# Antibody substitutions against phosphoribosyl-AMP cyclohydrolase

Target, phosphoribosyl-AMP cyclohydrolase: MSAPAPVPDVDGVLARASFADDGLLPAVIQQHDTREVLMLGYMDREALRRTLTTGRVTFWSRSRREYWRKGDTSGHGQYVRDAALDCDGDTVLIQVDQVGVACHTGTRTCFDADHLHPVTGARPAADEGPTP

Starting antibody Fv, numbered sequentially along each chain: VH: QVQLQESGPGLVEPSGTLSLTCAVSGGSSSSVYILTWVRQTPGTGLEWIGEIESYEVTYYNPSLKSRVTISVDKSKNQFSLKLSSVIAADTAAYYCARLDIDEGYQEYWGQGTLVTVSS VL: DIQMTQSPSSLSASVGDRVSITCRASQNINDSLNWYQQKPGKAPKLLINAASRLQSGVPSRVSGSGSGTDFTLTISSLQSEDFATYYCQQVNGKTATFGQGTKVEIK

A model of the two together, with the target as the first chain:
């Protein structure tokens, strides 16, 4: 005998999500197979509900006072493959099949154009213990 | 059609609390909306007081934030404004408004009510 | 706080004229700008949101443009029902701020 497959629990997810004081939850959008991070967006409670129930990533635009689905005009849609809340429930990861480019600037990801060139850190060598 | 009506005392004593209610009637299918208070004087024009979203997230004008509360009573289909410690500069016409986001994307306004602060 | 400065404060025009009203934000607000019309004794009416998106029922002679800090409302051929006061409003994030208004009067 096997247990039944889990049933999606959207209401339970919405109750566990910790929206900020402005009613928004940051959403990391990731390509499901390559794991590349495509963009960061923001969802209110209803945008998250729509994302989890329609198979299309939905965002809230407070400045436009509307919900919008990425790619409805361009065809570069984001189709949901999986989702997870972080350990505190204050960020959501949405894994997608991204058609075309994710960034309004025309790049595959929103992180492709402006590399910051930080000073890199080195971890201690394996033979050295912690120093005081 | 959605209709809004402000109600409350038209005269408030200095240092008192201005208290207004906006009744929303006329049925709307939108479950996502924004409820707003705005005031107006001939000298200052329109001033946004604040708003409350359907999930009760509030935003307030920073200049009024310490004195203002907006709340909603969904069972009565009403929302309210309280402004404490009023002064003469709070004399204004007060408007309530509702923006329905789904199902037509429409903004509705009350007719406004004059509130005077004087002894 | 984001400050909104409209110009002019008032203008006189005739039916058929093209009029333009400008609004300047004290910092970048992207396209988070609304335009309102108000007639005496009436509540404001939303004309444009997101700098250029015309609301339902607003005639096509009304248009908005701009982004960042500088925005313009244009009425291409003024009609008698367009004599009113116009307000811009920023809605960038957590607050909203109206400009001081522009009164459009019949000449």
């Amino acid at each position: 005998m096997s247990a039944p497959a889990p049933v999606p629990d959207v209401d339970g997810v919405l109750a566990r999500a910790s929206f900020a004081d402005d009613g928004l939850l940051p959403a990391v959008i990731q390509q499901h197979d390559t794991r590349e991070v495509l963009m960061l967006g923001y969802m209110d409670r209803e945008a998250l509900r729509r994302t989890l129930t329609t198979g299309r990533v939905t965002f809230w635009s407070r400045s436009r006072r509307e919900y919008w689905r990425k790619g409805d005009t361009s065809g570069h849609g984001q189709y949901v493959r999986d989702a997870a809340l972080d350990c505190d429930g204050d960020t959501v990861l949405i894994q997608v099949d991204q058609v075309g480019v994710a960034c309004h600037t025309g790049t595959r990801t929103c992180f492709d154009a402006d590399h910051l060139h930080p000073v890199t850190g080195a971890r201690p060598a394996a033979d050295e213990g912690p120093t005081p | 059609q959605v209709q809004l009506q402000e109600s409350g005392p038209g005269l408030v004593e200095p240092s008192g609390t201005l208290s207004l209610t906006c009744a929303v009637s006329g049925g709307s299918s939108s479950s996502v909306y924004i409820l707003t208070w705005v005031r107006q004087t001939p000298g200052t024009g329109l001033e946004w007081i604040g708003e409350i979203e359907s999930y009760e997230v509030t935003y307030y004008n920073p200049s009024l934030k310490s004195r203002v509360t907006i709340s909603v009573d969904k069972s009565k289909n009403q929302f309210s404004l309280k402004l404490s410690s009023v002064i003469a500069a709070d004399t204004a016409a007060y408007y309530c408004a509702r923006l329905d986001i789904d199902e037509g994307y429409q903004e509705y306004w009350g007719q406004g009510t004059l509130v005077t602060v004087s002894s | 706080d984001i400050q909104m400065t409209q110009s002019p404060s008032s203008l006189s025009a005739s039916v058929g004229d093209r009029v333009s009203i400008t609004c300047r934000a004290s910092q970048n607000i992207n396209d988070s700008l609304n335009w309102y019309q108000q007639k005496p004794g009436k509540a404001p009416k939303l004309l444009i949101n997101a700098a250029s998106r015309l609301q339902s029922g607003v005639p096509s002679r009304v248009s908005g443009s701009g982004s960042g800090t500088d925005f313009t409302l244009t009425i291409s051929s003024l009609q008698s029902e367009d004599f009113a006061t116009y307000y811009c409003q920023q809605v960038n994030g957590k607050t909203a701020t109206f400009g001081q208004g522009t009164k459009v009067e019949i000449k």

All structures and binding changes described here were predicted by a computer model, and none was measured.

## CDR-H2 and the surrounding loops

Round 1 changed heavy Glu51 to Val and heavy Glu53 to Leu, which was expected to hurt. Two CDR-H2 acids became hydrophobic, but neither the starting design nor the variant could be placed reliably on the target, so no contact could account for the result.

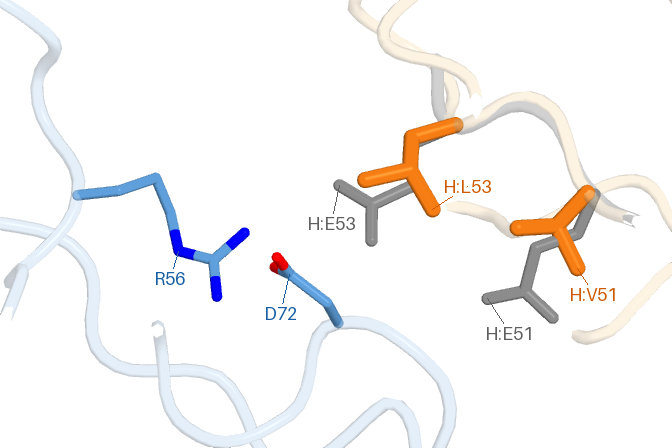
Heavy Glu51 to Val and Glu53 to Leu near target Arg56 and Asp72, with the old binder laid onto the new pose (old side chains gray, new ones orange, target residues blue). Throughout, dashed lines are the polar contacts of just the one model drawn; the description keeps to bonds found in a majority of the models.

In round 2, heavy Val32 to Tyr and heavy Val57 to Arg were predicted to be damaging. Both put long side chains in place of compact ones, in CDR-H1 and CDR-H2 respectively. The binding position remained uncertain, leaving the cause unknown.

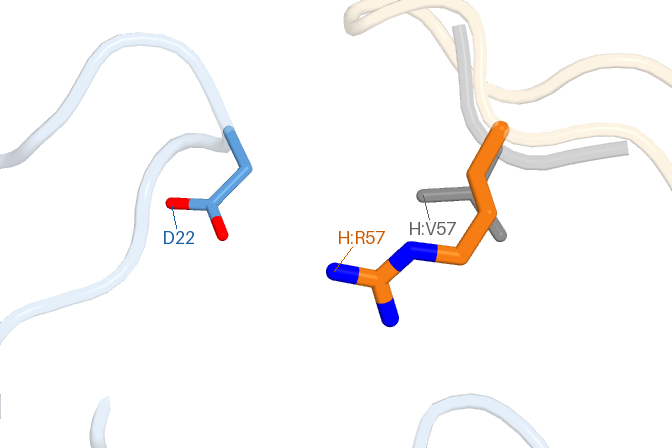
Heavy Val57 to Arg near target Asp22, with the old binder laid onto the new pose.

Round 3 paired heavy Glu51 to Gln with light Arg53 to Asn and was expected to hurt. It neutralized one charge in CDR-H2 and another in CDR-L2, again without yielding a dependable complex.

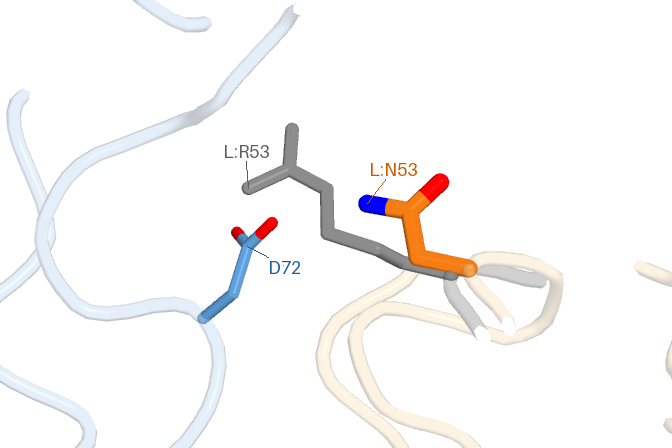
Light Arg53 to Asn near target Asp72, with the old binder laid onto the new pose.

Heavy Glu53 to Asn, heavy Tyr55 to Phe and light Asp31 to Ser, combined in round 4, were predicted to be damaging. CDR-H2 gave up an acid and a hydroxyl, and CDR-L1 an acid. With no trustworthy contacts to compare, none of the three could be singled out.

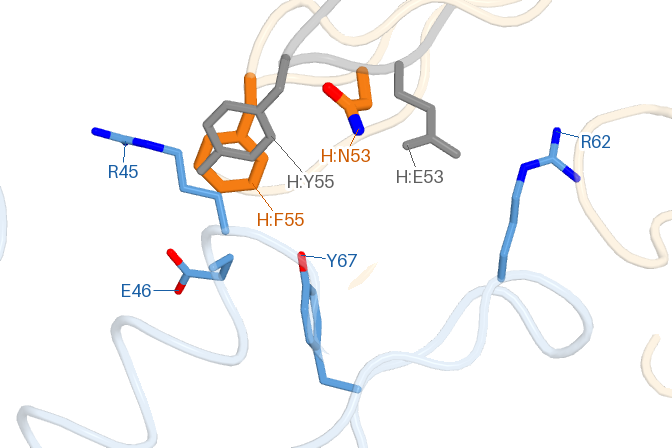
Heavy Tyr55 to Phe and Glu53 to Asn with target Arg45, Glu46, Arg62 and Tyr67.

## The light framework and CDR-L3

Round 5 tested light Asn49 to Phe alone, and it was expected to hurt. This framework position beside CDR-L2 exchanged a small hydrogen-bonding amide for a bulky ring. The prediction could be assigned to this one substitution, although the unsettled pose offered no mechanism.

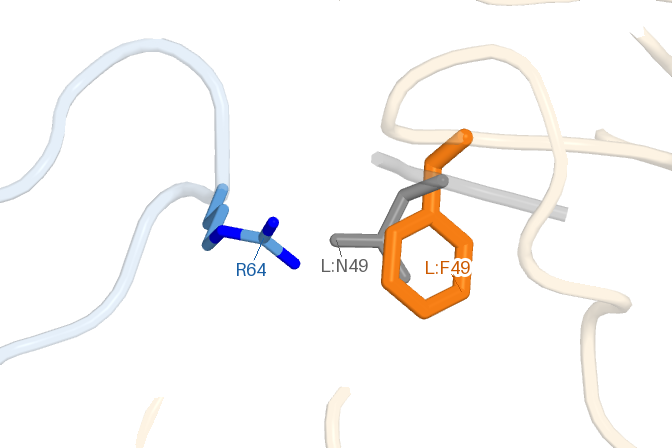
Light Asn49 to Phe beside target Arg64.

For round 6, heavy Tyr55 to Phe, heavy Leu99 to Trp and light Lys94 to Pro were together predicted to be damaging. Tryptophan added bulk to CDR-H3 and proline restricted the CDR-L3 backbone, but the complex was too uncertain to show whether either mattered. The starting sequence remained the best design so far.

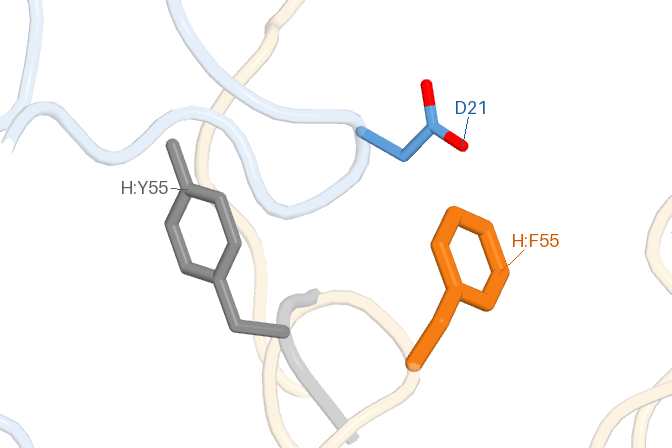
Heavy Tyr55 to Phe near target Asp21, with the old binder laid onto the new pose.

Light Gly93 to His, the only substitution in round 7, was predicted to be advantageous and was carried forward. The antibody now took up a credible position, with this CDR-L3 histidine just grazing target Arg62. So slight a contact hardly explained the gain. Glycine allows unusual backbone freedom, and replacing it may have steadied the loop in a suitable shape.

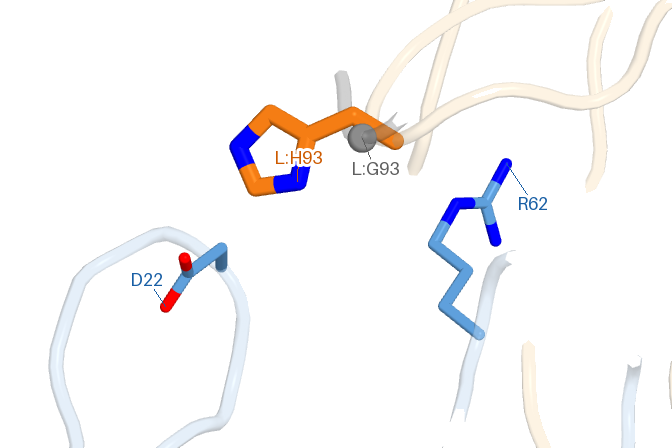
Light Gly93 to His with target Asp22 and Arg62.

Round 8 introduced heavy Tyr59 to Phe and light Thr95 to Tyr, a pair expected to help greatly, and both entered the best design so far. In CDR-H2, Tyr59 had rested against target Asp22 and Arg62 and hydrogen-bonded to the Asp22 backbone. Phenylalanine kept the packing and lost the bond. In CDR-L3, Tyr95 only brushed target Arg62, as threonine had.

Elsewhere, heavy Glu53 no longer lay close to target Asp44. Separating those negative charges may have contributed, but the local contacts did not explain so large a gain, and neither substitution was tested alone.

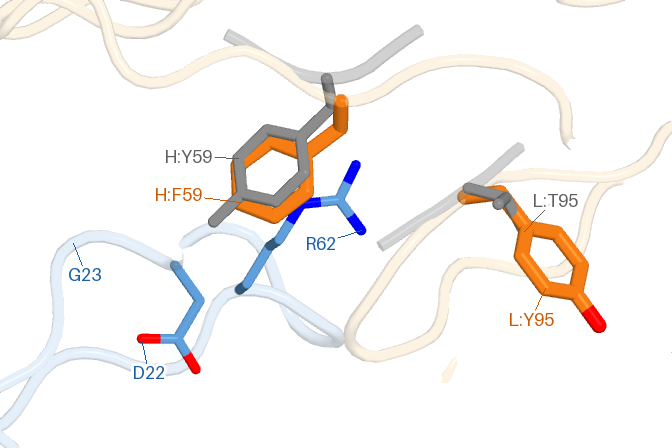
Heavy Tyr59 to Phe and light Thr95 to Tyr with target Asp22, Gly23 and Arg62.

## CDR-H2, CDR-H3 and their light-chain neighbors

Round 9 combined heavy Tyr55 to Phe, light Asp31 to Ser and light Lys94 to Asn, and was expected to hurt. Phe55 still lay against helical target residues Arg45 and Glu46, though without tyrosine's hydrogen bond to Glu46. Light Asp31 had formed a salt bridge with target Arg64, whereas the short, neutral serine found no stable partner.

Target Arg62 also lost its faint contact with light position 94 and its packing with light Val91. A like-charge encounter between heavy Asp102 and target Glu46 disappeared, evidently without offsetting these losses.

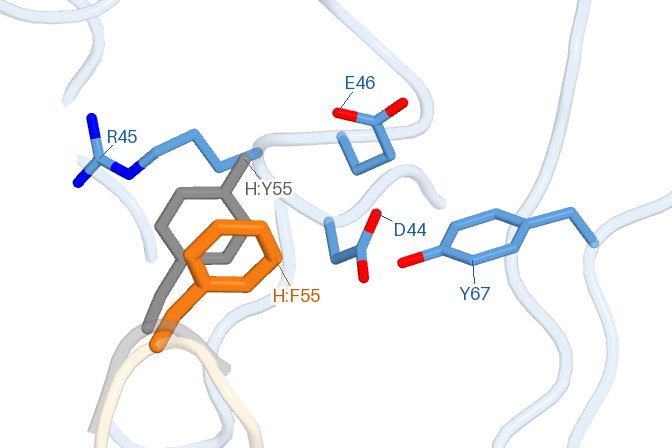
Heavy Tyr55 to Phe with target Asp44, Arg45, Glu46 and Tyr67.

Heavy Phe59 to Gln, heavy Ile101 to Tyr and light His93 to Lys were predicted to be severely damaging in round 10. The antibody could no longer be placed with confidence. Phe59 had covered target Asp22 and Arg62, Ile101 in CDR-H3 had sat against target Tyr67, and His93 had skimmed target Arg62. Losing a flat ring, crowding Tyr67 or bringing a positive lysine near an arginine were all plausible causes that this round could not separate.

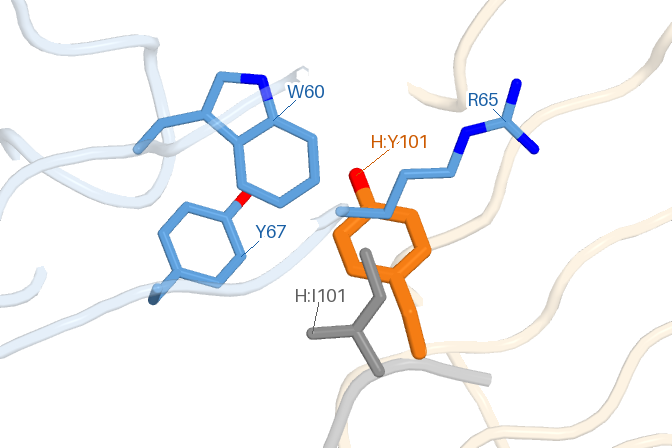
Heavy Ile101 to Tyr with target Trp60, Arg65 and Tyr67.

Round 11 isolated heavy Tyr55 to Phe, which was predicted to be tolerated, with essentially no change, and was not kept. The ring maintained its contact with target Arg45 and Glu46 while the hydrogen bond to Glu46 vanished. That bond apparently added little, as can happen when water serves equally well as a partner. The result pointed to the light-chain substitutions in round 9, with the lost Asp31 salt bridge a likely culprit.

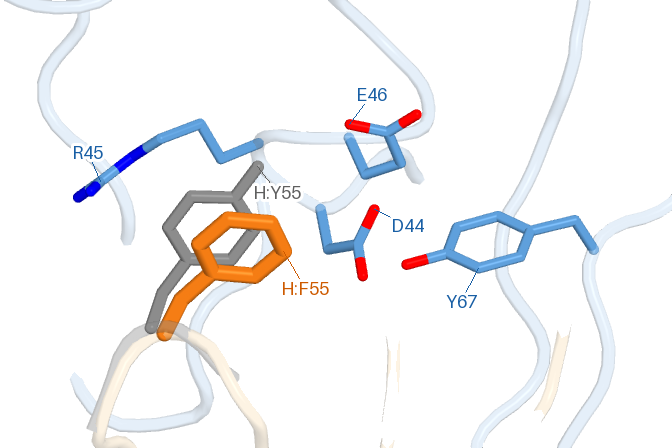
Heavy Tyr55 to Phe with target Asp44, Arg45, Glu46 and Tyr67.

In round 12, heavy Leu99 to Ser, heavy Asp102 to Asn and light Tyr95 to Pro were expected to hurt badly. No reliable pose survived. Leu99 in CDR-H3 had leaned on target Arg65, whose long side chain offers nonpolar surface that serine is poorly suited to cover. Asp102 had formed a salt bridge with target Arg50 while sitting near target Glu46, so neutralizing it sacrificed an attraction along with a repulsion. Proline replaced a ring at the edge of target Arg62 and may also have reshaped CDR-L3.

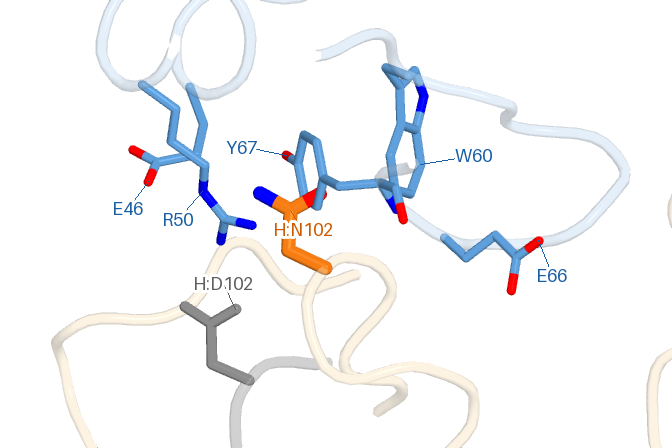
Heavy Asp102 to Asn with target Glu46, Arg50, Trp60, Glu66 and Tyr67, with the variant laid onto the earlier design's pose.

Round 13 made heavy Tyr105 to Phe, light Arg53 to Phe and light Tyr95 to Asn, a set predicted to be highly damaging. Once more the pose became uncertain. Tyr105 in CDR-H3 had nestled against target Arg65 and hydrogen-bonded to the backbone of Arg64 and Arg65, while light Arg53 had formed a salt bridge with target Glu66. Phenylalanine could supply neither the hydroxyl nor the charge. Light Tyr95, with its marginal contact to target Arg62, had now been replaced in two heavily penalized variants, though never alone.

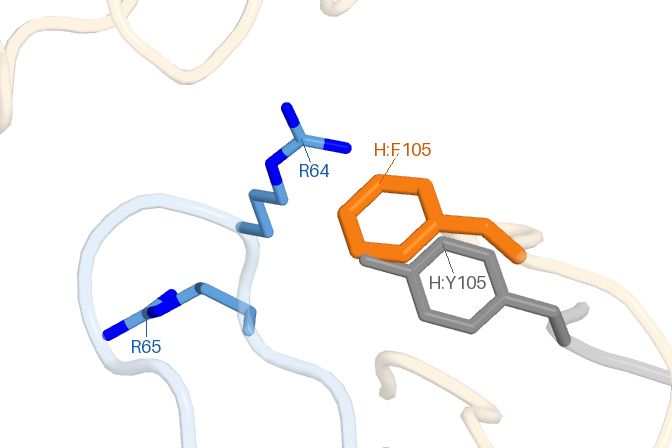
Heavy Tyr105 to Phe with target Arg64 and Arg65.

## CDR-L3 and the second loop of each chain

Light Asn92 to Asp, alone in round 14, was expected to hurt. An acid near target Arg62 might have seemed attractive, but no salt bridge formed. Asn92 had hydrogen-bonded to that arginine through its backbone, and Asp92 made only glancing contact.

The effects spread across the interface. Light Ser32 lost its hydrogen bond to target Ser63, and heavy Val57 lost contact with target Asp22. Light Asn49 gained a bond to the target Arg64 backbone, light Ala50 settled against that residue, and heavy Asp102 drew away from target Glu46. The new charge seemed to shift the fit, at a net cost.

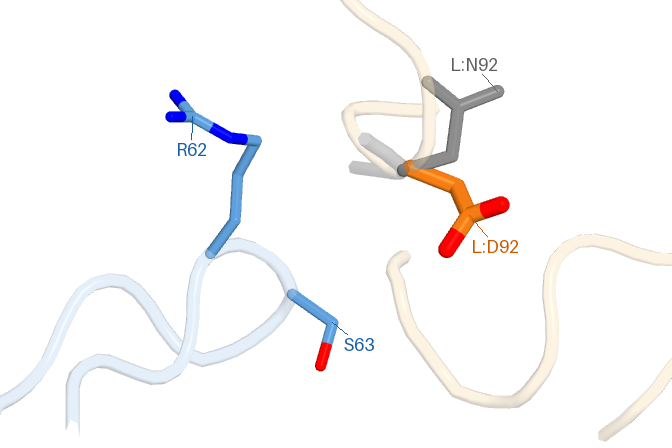
Light Asn92 to Asp with target Arg62 and Ser63.

Round 15 brought together heavy Glu53 to Asn, heavy Tyr55 to Phe and light Arg53 to Lys, which were predicted to be advantageous and became part of the best design so far. The contacts did not explain why. Heavy Asn53 gave up glutamate's salt bridge with target Arg62 and found no lasting replacement. Phe55 again kept its packing on the target helix without bonding to Glu46. Light Lys53 preserved the salt bridge with target Glu66 but came close to the positive target Arg64.

Since Phe55 alone had changed little, the benefit probably involved one or both of the other substitutions. Both heavy-chain changes had also appeared in round 4, on a different background and with a different partner, showing why a group's result cannot be assigned to each member.

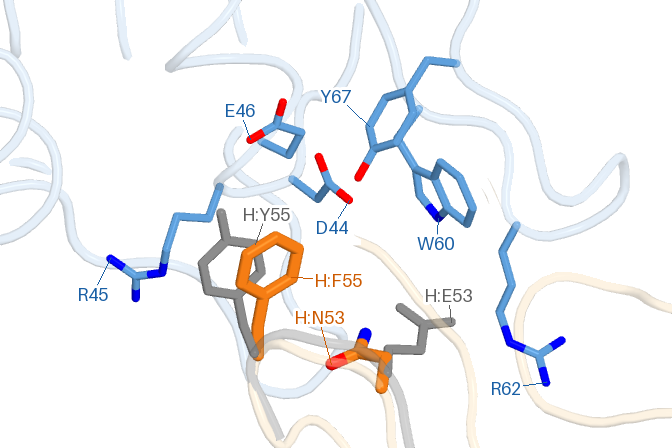
Heavy Tyr55 to Phe and Glu53 to Asn with target Asp44, Arg45, Glu46, Trp60, Arg62 and Tyr67.

Round 16 changed light Ala50 to Asn, light Lys53 to Asn and light Lys94 to Glu; the set was predicted to be tolerated, with no clear gain, and was not adopted. In CDR-L2, Asn50 turned alanine's slight contact with target Arg64 into packing and a hydrogen bond to its backbone. Asn53 lost both the attraction to target Glu66 and the repulsion from Arg64. Despite its reversed charge, Glu94 stayed at the fringe of target Arg62.

Heavy Ile101 gained contact with target Arg65, while light Ser32 bonded to the target Ser63 backbone and light Gln89 to target Arg65. These gains may simply have balanced the lost salt bridge.

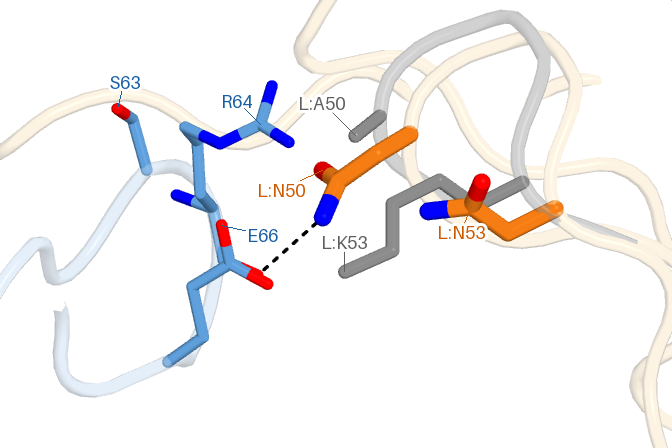
Light Ala50 to Asn and Lys53 to Asn with target Ser63, Arg64 and Glu66.

## The interface as a whole

The best design overall came from round 15. It carried heavy Asn53, Phe55 and Phe59 with light Lys53, His93 and Tyr95. Its predicted binding was far better than that of the starting design, although confidence in its interface was only moderate.

Final sequence: VH: QVQLQESGPGLVEPSGTLSLTCAVSGGSSSSVYILTWVRQTPGTGLEWIGEINSFEVTFYNPSLKSRVTISVDKSKNQFSLKLSSVIAADTAAYYCARLDIDEGYQEYWGQGTLVTVSS VL: DIQMTQSPSSLSASVGDRVSITCRASQNINDSLNWYQQKPGKAPKLLINAASKLQSGVPSRVSGSGSGTDFTLTISSLQSEDFATYYCQQVNHKYATFGQGTKVEIK

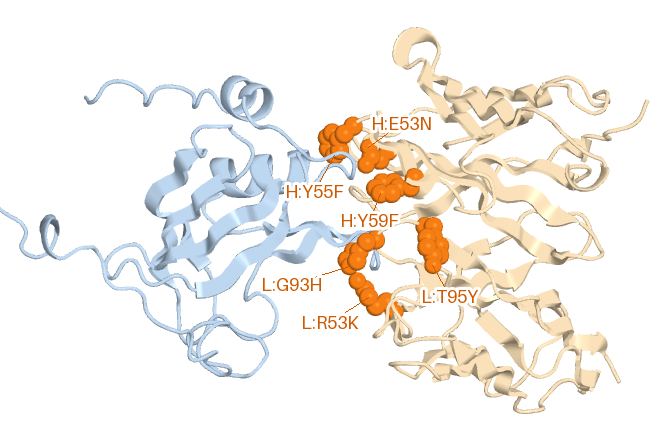
The whole final complex, with the target pale blue, the binder pale orange and side chains that differ from the start as orange spheres.

The predictions favored a binder that surrounded the target's arginine-rich loop and strand from Arg62 to Tyr67. Acids met the arginines: heavy Glu51 at target Arg62, light Asp31 at Arg64, heavy Glu107 at Arg65 and heavy Asp102 at helical Arg50. A base at light position 53 met target Glu66, although round 16 suggested that other contacts could stand in for it.

Nonpolar side chains supplied the packing. Heavy Val32, Ile34, Leu99 and Ile101 covered target Trp60, Arg65 and Tyr67 between them, while heavy Val57 and light Val91 lay against the target loops. Rings suited heavy positions 55, against target Arg45 and Glu46, and 59, against target Asp22 and Arg62, and neither needed a hydroxyl. Heavy Tyr105 and light Asn49 bonded to the target backbone, light Ser32 to target Ser63, and the backbones of light Asn92 and Tyr95 to target Arg62. Many of these residues were never varied alone, so their roles rested mainly on the modelled structure.

Among single substitutions, the predictions favored histidine over glycine at light position 93 and disfavored Phe at light 49 and Asp at light 92. Less directly, they argued against removing light Asp31 or light Tyr95, altering the CDR-H3 contact residues, or adding an acid merely because a target arginine was nearby.